Interviewer: The target is a FeoA-like domain protein from Chromatiaceae: MDQRVSNPVQLTELPAGTAAMVSQIAGGRELRRKLRGLGIRLGSRIRIEHRRGSGLVVSSGSVRVALGGGIVDKLLVTPVEPDPPEQH

The starting binder is a nanobody: QVQLVESGGRLVQTGGSLRLSCAASGDTSSIFNMGWFRQAPGKEREFVAAITLGGGRTYYADSVAGRFTISRDNAKNTVALQMNSLKPEDTAIYYCAAEARVTGRGYDEYWGQGTQVTVSS

The predicted pose of the binder on its target:
């Protein structure tokens, strides 16, 4: 119903506990390969588990991945809104 | 250093409402997100709601969306969680959490001691 698309934000701006979809990776082929090896690519749904130094621990499915600060700064994401309850 | 103090937890009936409050004190200028998590006995702590302090954007877990509202009072460094249409499965200890930037690129996380919410049938 709602056709609006949220603008991407930096992953590090999202509160711990929230989920987002990877919208852009601001880096080259090498970074994208590294992220793909970790199970993260455009369209991946991830959740921020907690902060770790300048980086983050995220989960994708059942897998937890620690991302260093240099990597997390290059990830732009679109926050995932909760599914609206059909019955309240 | 940041201290978080929750208040407002109590016993309420199914279908009732309750408002939790969390006040931040200490070195609060670096806080950029605040929120609520909860933990029921025998379960993992789970995300409930959060608000960004820079833009006021709010986030909710699927299980509470449409029933809970997080809000803030910037002048008092206070966030509130308005909980409506309460269900027994909302029974938990509710923890306030805050995220702060450390000089440079690091982050700190702060937690309150929790406030008990019990929803009776």
């Amino acid at each position: 119903m709602d056709q609006r698309v949220s603008n991407p934000v930096q992953l590090t701006e999202l509160p711990a506990g929230t989920a987002a979809m990877v919208s852009q990776i601001a880096g080259g082929r090498e970074l994208r390969r590294k992220l793909r090896g970790l199970g993260i690519r455009l369209g991946s749904r991830i959740r921020i588990e907690h902060r770790r130094g300048s980086g983050l621990v995220v989960s994708s499915g059942s897998v937890r991945v620690a991302l260093g600060g240099g990597i997390v700064d290059k990830l732009l994401v679109t926050p995932v809104e909760p599914d609206p309850p059909e019955q309240h | 250093q940041v201290q978080l103090v929750e208040s407002g937890g109590r016993l309420v009936q199914t279908g009732g409402s309750l408002r939790l409050s969390c006040a931040a004190s200490g070195d609060t200028s670096s806080i950029f997100n605040m929120g609520w998590f909860r933990q029921a006995p025998g379960k993992e702590r789970e995300f409930v709601a959060a608000i960004t302090l820079g833009g006021g954007r709010t986030y909710y877990a699927d299980s509470v969306a449409g029933r809970f509202t997080i809000s803030r009072d910037n002048a008092k460094n206070t966030v509130a969680l308005q909980m409506n249409s309460l269900k027994p499965e909302d029974t938990a200890i509710y923890y306030c959490a805050a995220e702060a930037r450390v000089t440079g690129r690091g982050y700190d996380e702060y937690w309150g001691q929790g406030t008990q919410v019990t929803v009776s049938s």

With each chain numbered sequentially, how does it sit?

Designer: Its CDR2 and framework cover the target's L14 to T18 stretch and P79 to D83 tail, while CDR3 lies along target R51 to S54 and reaches D73. Every structure and binding outcome here is computed, not measured.

Interviewer: Take F32M, Y59F, E99V and Y107F. F32, E99 and Y107 meet target R51, while Y59 covers target L14, P15, T18 and P79. Do the predictions say this helps or harms binding?

Designer: It harms predicted binding greatly, leaving no reliable pose. Valine cannot keep E99's salt bridge to target R51, a plausible cost, though the mutations aren't separated.

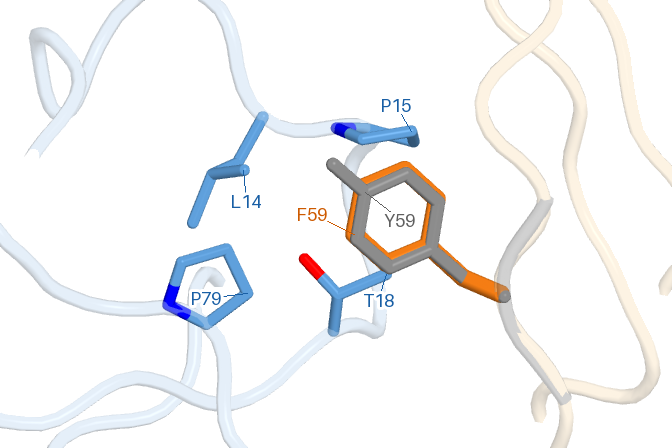
Y59F overlaid on the baseline pose near target L14, P15, T18 and P79, with the old side chain gray, the new orange and the target blue. The close-ups each come from a single predicted structure, whose polar contacts are dashed; the text goes by what most predictions agree on, which may be fewer bonds.

Interviewer: Next, S30G and T52N. S30 has no steady contact, and T52 rests on target P15. Should these be avoided?

Designer: No, they boost predicted binding and enter the baseline. G30 stays uninvolved, N52 lies against target E13, and binder R57 gains target P79 and a hydrogen bond to N7's backbone. CDR2 may settle better, but neither mutation alone earns the credit.

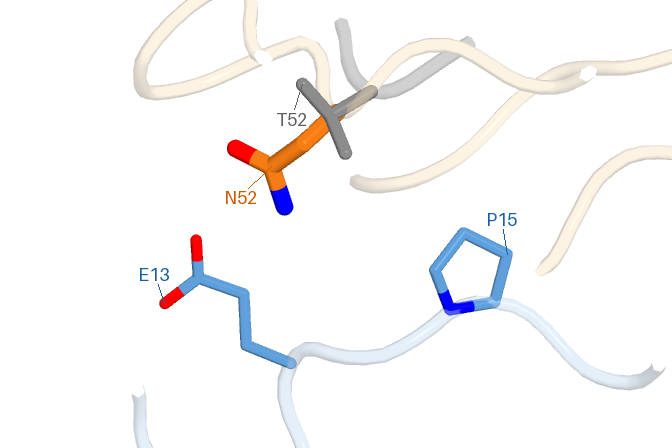
T52N beside target E13 and P15.

Interviewer: Say we introduce F32I, N33G, R57W and Y59V. F32 touches target R51, N33 bonds to target E13's backbone, and R57 and Y59 share target P79. Gain, loss or no real change?

Designer: A large predicted loss, with no dependable placement. Glycine has no side chain to hydrogen-bond, and valine probably covers less surface than tyrosine.

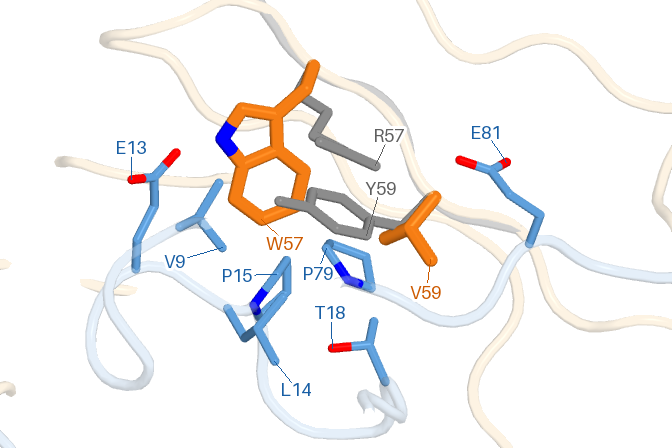
R57W and Y59V overlaid near target L14, P15, P79 and E81.

Interviewer: Consider A50V, N52Y, G106S and Y107H. A50 touches target P15, N52 target E13, and G106 and Y107 the target's G53 loop. Is the binder predicted to attach better?

Designer: No, far less well, and its position becomes uncertain. Larger side chains at 50 and 52 might crowd the target.

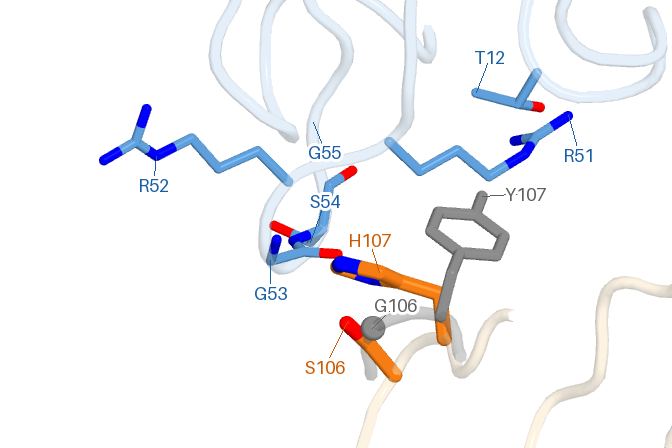
Y107H and G106S overlaid near target R51, G53 and S54.

Interviewer: R105 grazes target S54. Y107 lies on target R51 and S54, pairing backbones with G53. Do R105I and Y107T improve predicted affinity over the baseline?

Designer: No, it is much poorer. I105 still grazes target S54, but T107 keeps only R51, losing S54 and the backbone bond. The ring may help seat this loop, although 105 changes too.

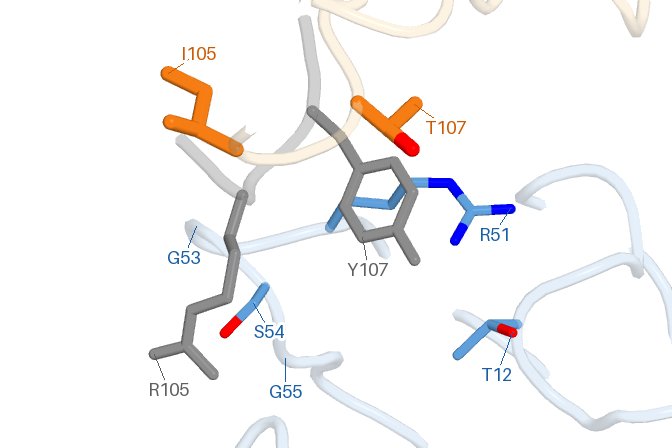
Y107T and R105I beside target R51, G53 and S54.

Interviewer: Now F32L, N52T, Y59R and E99K. F32 and E99 flank target R51, N52 meets target E13, and Y59 covers target P15. Is modelled binding better?

Designer: No, far worse, without a trustworthy pose. Lysine at 99 would face target R51 with the same charge, probably replacing attraction with repulsion.

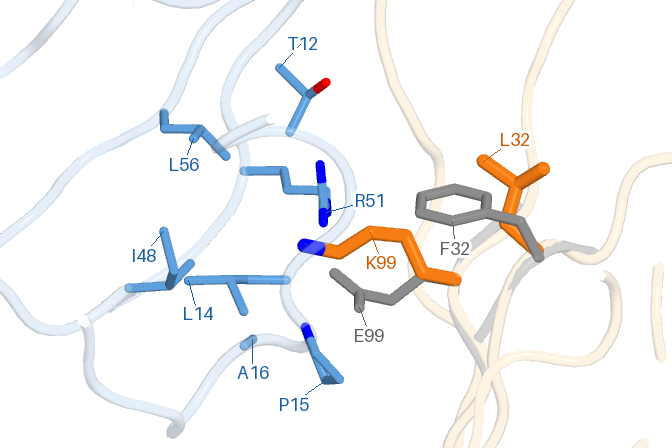
E99K and F32L overlaid near target A16 and R51.

Interviewer: What about F32E, N33V, G106T and Y107T, at positions touching target R51, E13 and the G53 loop? Help or harm?

Designer: Severe predicted harm, and no convincing complex. Glutamate could in principle pair with target R51, but that evidently doesn't offset removing two rings and N33's amide.

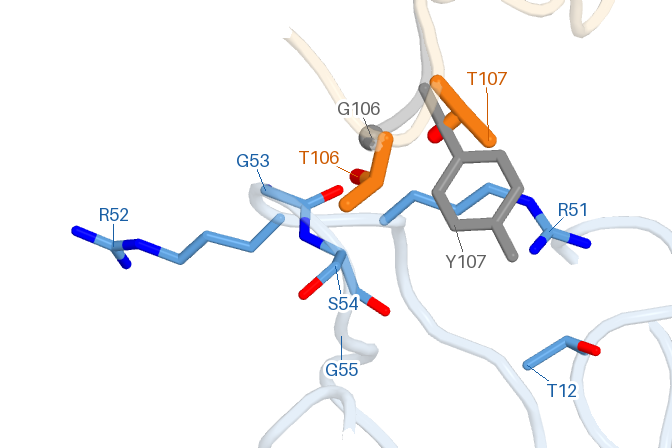
Y107T and G106T overlaid near target R51, G53 and S54.

Interviewer: Then F32M, N33Q, E99D and Y107F. N33 bonds to target E13, and the others surround target R51. Should we avoid this variant?

Designer: Yes, predicted binding drops steeply and no clear pose emerges. These are conservative swaps, so reach may matter: aspartate is shorter than glutamate, and glutamine longer than asparagine.

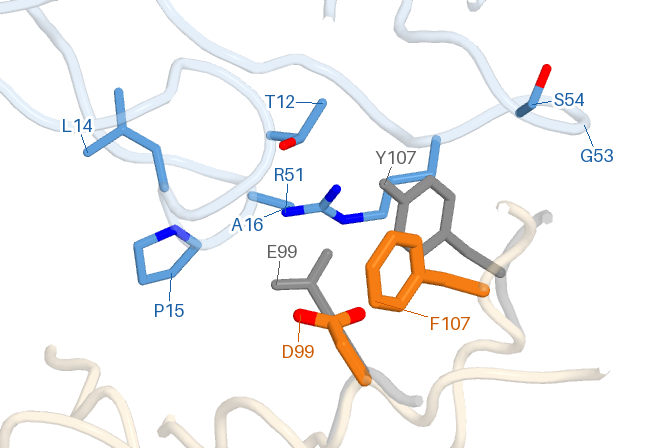
Y107F and E99D overlaid near target A16, R51 and G53.

Interviewer: Suppose F32K, N33H, R57Y and E99Q. F32 and E99 contact target R51, N33 target E13, and R57 target N7 and P79. Which way does the prediction move?

Designer: To a heavy loss, with placement unresolved. Neutralizing 99 while making 32 positive probably makes the surface unwelcoming to target R51.

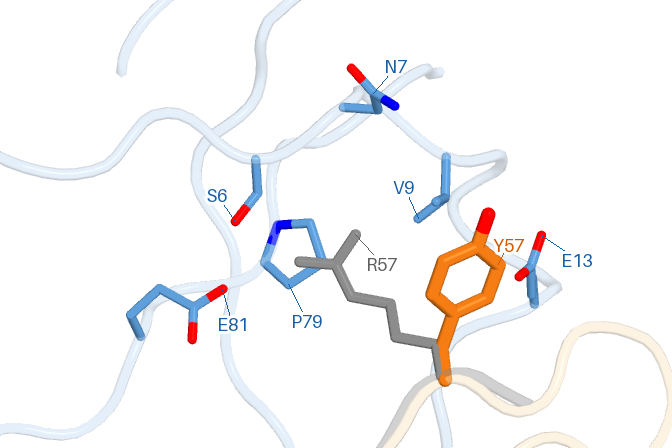
R57Y overlaid near target N7, P79 and E81.

Interviewer: Try R57S, Y59L, E99S and E109D. R57 and Y59 share target P79, E99 pairs with target R51, and E109 skims target H50 and R51. Would it attach better?

Designer: No, much less well in the prediction, which finds no firm pose. Every side chain shrinks, plausibly weakening both sides of the interface.

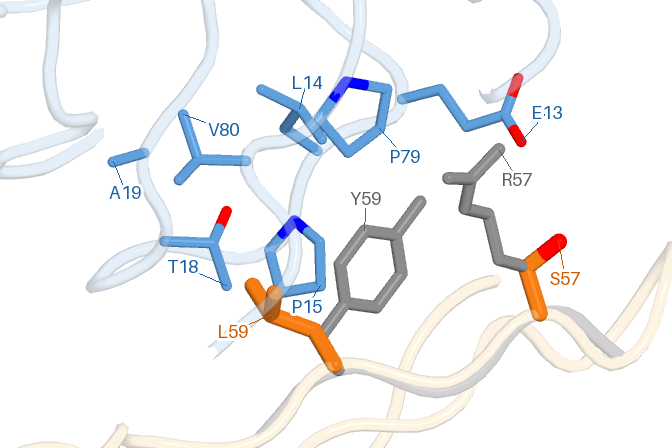
Y59L and R57S overlaid near target L14, P15, T18 and P79.

Interviewer: Take N33R, R57H, Y59R and Y107L, whose original residues touch target E13, N7, P15 and R51 respectively. Does expected affinity beat the baseline?

Designer: No, it is far poorer, with no credible arrangement. Arginine may suit the uncharged patch around target P15 less than tyrosine does.

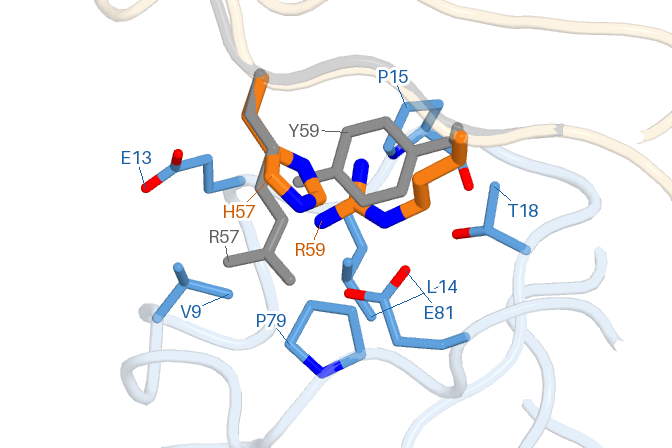
Y59R and R57H overlaid near target L14, P15, P79 and E81.

Interviewer: Now G54S, G55K, R105G and G106N. Binder G54 and G55 have no lasting contacts, while R105 and G106 brush the target's S54 loop. Does the model bind better?

Designer: Yes, predicted binding improves, and this becomes the baseline. K55 forms a salt bridge with target E13, and N106 rests on target G53 and bonds to the target's S54 backbone. Binder S54 and G105 contribute little directly. Either new attachment could explain the gain.

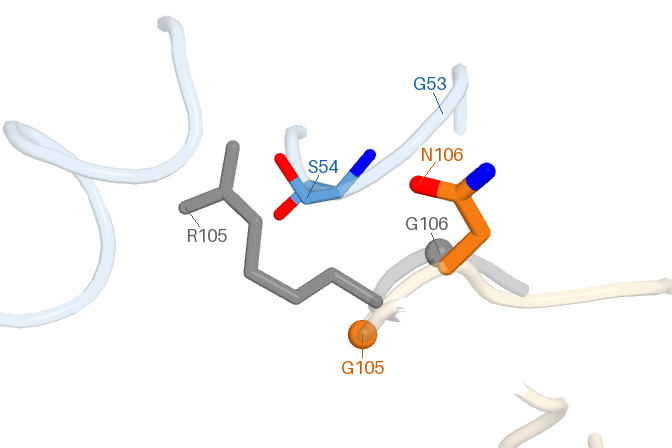
G106N and R105G beside target G53 and S54.

Interviewer: Next come T58K, V102T, G104R and Y107F. Only Y107 has steady contacts, with target R51, G53 and S54. Helpful or harmful?

Designer: Helpful for predicted binding, so all are carried forward. F107 keeps those contacts and adds target T12, suggesting the hydroxyl is dispensable. The other new residues hold nothing steadily. Binder R101 gains a salt bridge to target D73, while E109 loses a bond to target R51's backbone. No mutation is isolated as the cause.

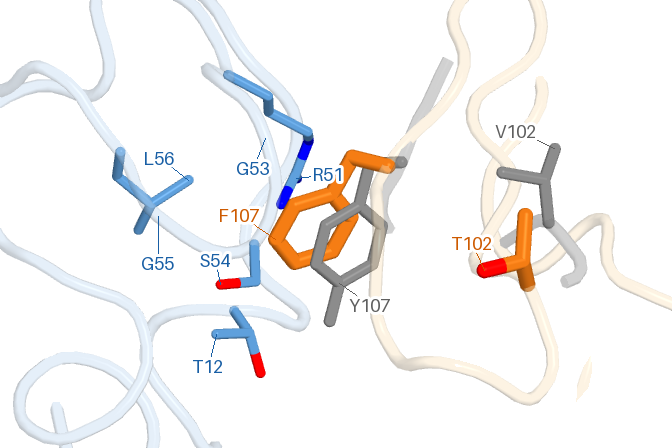
Y107F and V102T, with target T12, R51, G53 and S54.

Interviewer: Consider F32P, R57S, Y59P and N106D. F32 touches target R51, R57 now pairs with target E81, Y59 covers target P15, and N106 meets target G53. Best avoided?

Designer: Yes, modelled binding falls sharply and the pose is unreliable. Prolines could distort the backbone, and serine cannot keep that salt bridge.

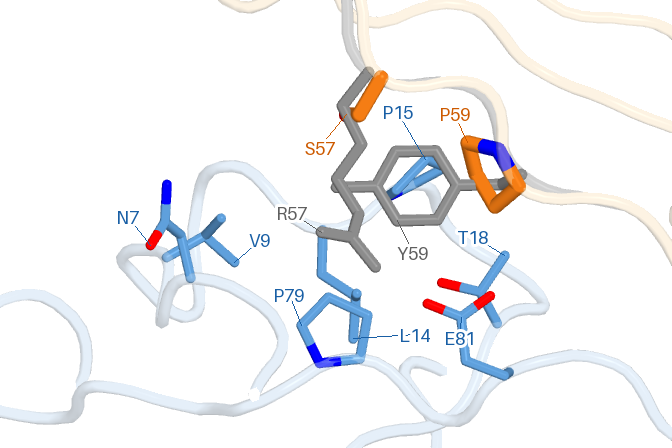
Y59P and R57S overlaid near target P15, P79 and E81.

Interviewer: Say we make Y59F, R101K, G105S and E109L. Y59 covers target P15, R101 pairs with target D73, and G105 and E109 make only glancing contact. Gain or loss?

Designer: A large predicted loss, with no settled pose. The contacts don't explain it. Y59F appears in another losing variant, but never alone.

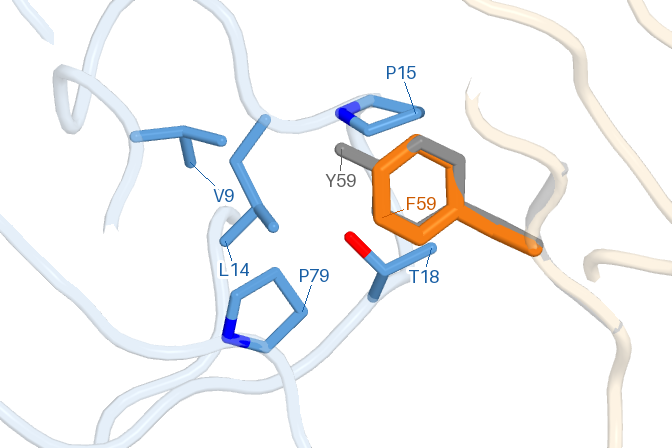
Y59F overlaid near target L14, P15, T18 and P79.

Interviewer: How about K55S, G105S, N106G and F107Y? K55 pairs with target E13, and the rest line the target's G53 loop. Is attachment predicted to improve?

Designer: No, it weakens greatly. S55 lets go of target E13, S105 and G106 only skim the loop, and Y107 lacks target T12 and the G53 backbone bond. Binder R101 also loses target D73. Tyrosine made that backbone bond earlier, so the combination is probably responsible.

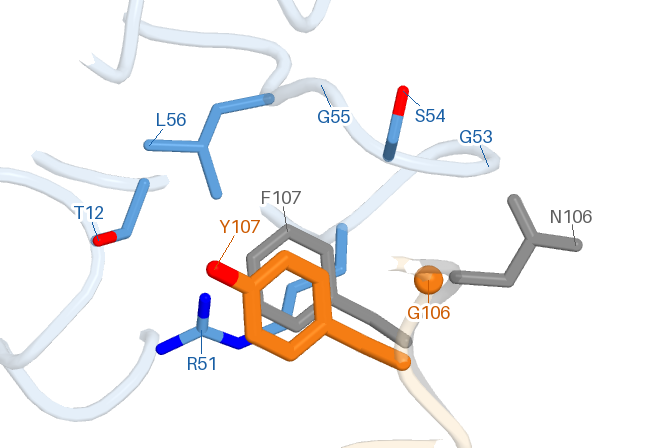
F107Y and N106G beside target T12, R51, G53 and S54.

Interviewer: N106 touches target G53, and F107 lies against target T12, R51 and S54. Do N106E and F107G give better computed affinity?

Designer: No, much poorer. E106 still touches target G53 and G107 keeps the backbone bond, but the ring's packing disappears. Binder R101 leaves target D73 and approaches the like-charged R51. Binder F37 gains target G17 and E109 bonds to target R51's backbone, apparently without compensating.

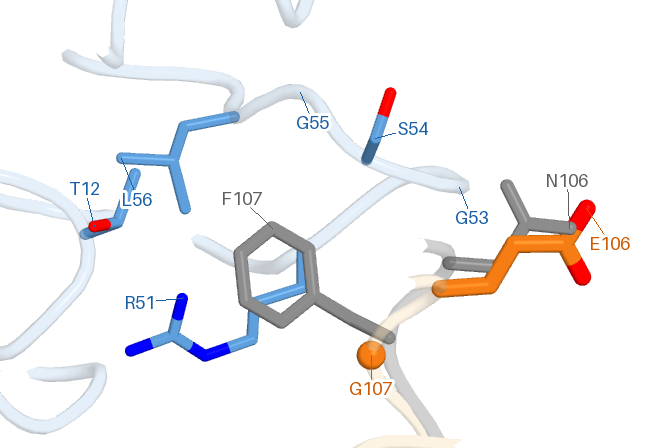
F107G and N106E beside target T12, R51, G53 and S54.

Interviewer: Take N52F, K55Y, E99Y and F107P. N52 grazes target E13, K55 pairs with it, and E99 and F107 hold target R51. Is predicted binding better?

Designer: No, far worse, with no believable pose. The charges at 55 and 99 vanish, and proline lacks a backbone NH, which could disrupt pairing with target G53.

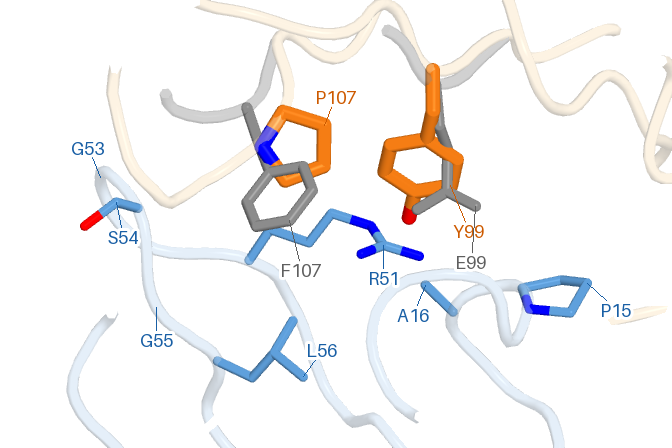
F107P and E99Y overlaid near target A16, R51 and G53.

Interviewer: And F32G, N33F, R57N and Y59I, replacing contacts with target R51, E13, E81 and P15 respectively? Help or harm?

Designer: Major predicted harm, and the binder's position is undetermined. Losing two rings, an amide and a charge probably removes too much support.

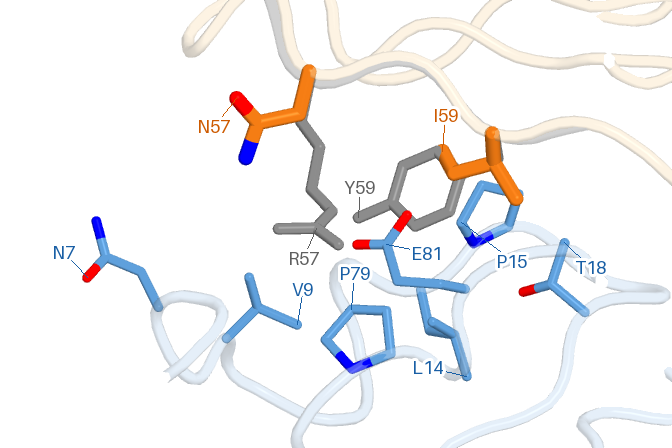
Y59I and R57N overlaid near target P15, P79 and E81.

Interviewer: Which design comes out best overall?

Designer: The one carrying S30G, T52N, G54S, G55K, T58K, V102T, G104R, R105G, G106N and Y107F. It has a confidently modelled interface and far better predicted binding than the start: QVQLVESGGRLVQTGGSLRLSCAASGDTSGIFNMGWFRQAPGKEREFVAAINLSKGRKYYADSVAGRFTISRDNAKNTVALQMNSLKPEDTAIYYCAAEARTTRGNFDEYWGQGTQVTVSS

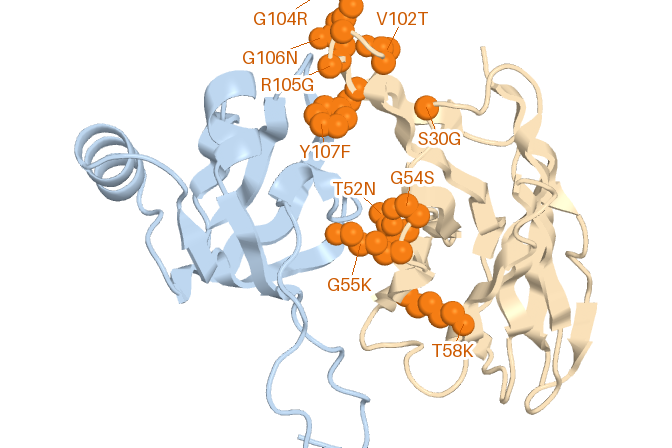
The final complex, with the target pale blue, the binder pale orange and changed side chains as orange spheres.

Interviewer: What does this target want from a binder?

Designer: The predictions favor surrounding target R51 with aromatic rings at binder 32 and 107 and a glutamate at 99, which also bonds to target A16's backbone. Binder 107 pairs backbones with target G53, with N106 alongside.

On the largely uncharged patch, they favor Y59 over target L14, P15, T18 and P79, a small A50 against P15, and F47 on G17 and T18. Binder N33 bonds to target E13's backbone, while D62 and A65 hold the tail around target P82. Positive side chains at binder 55, 57 and 101 complement target E13, E81 and D73.

The predictions disfavor variants that strip those rings, remove or reverse the charge at 99, or put prolines at contact positions. Because the mutations always come in groups, each single-position preference remains an inference.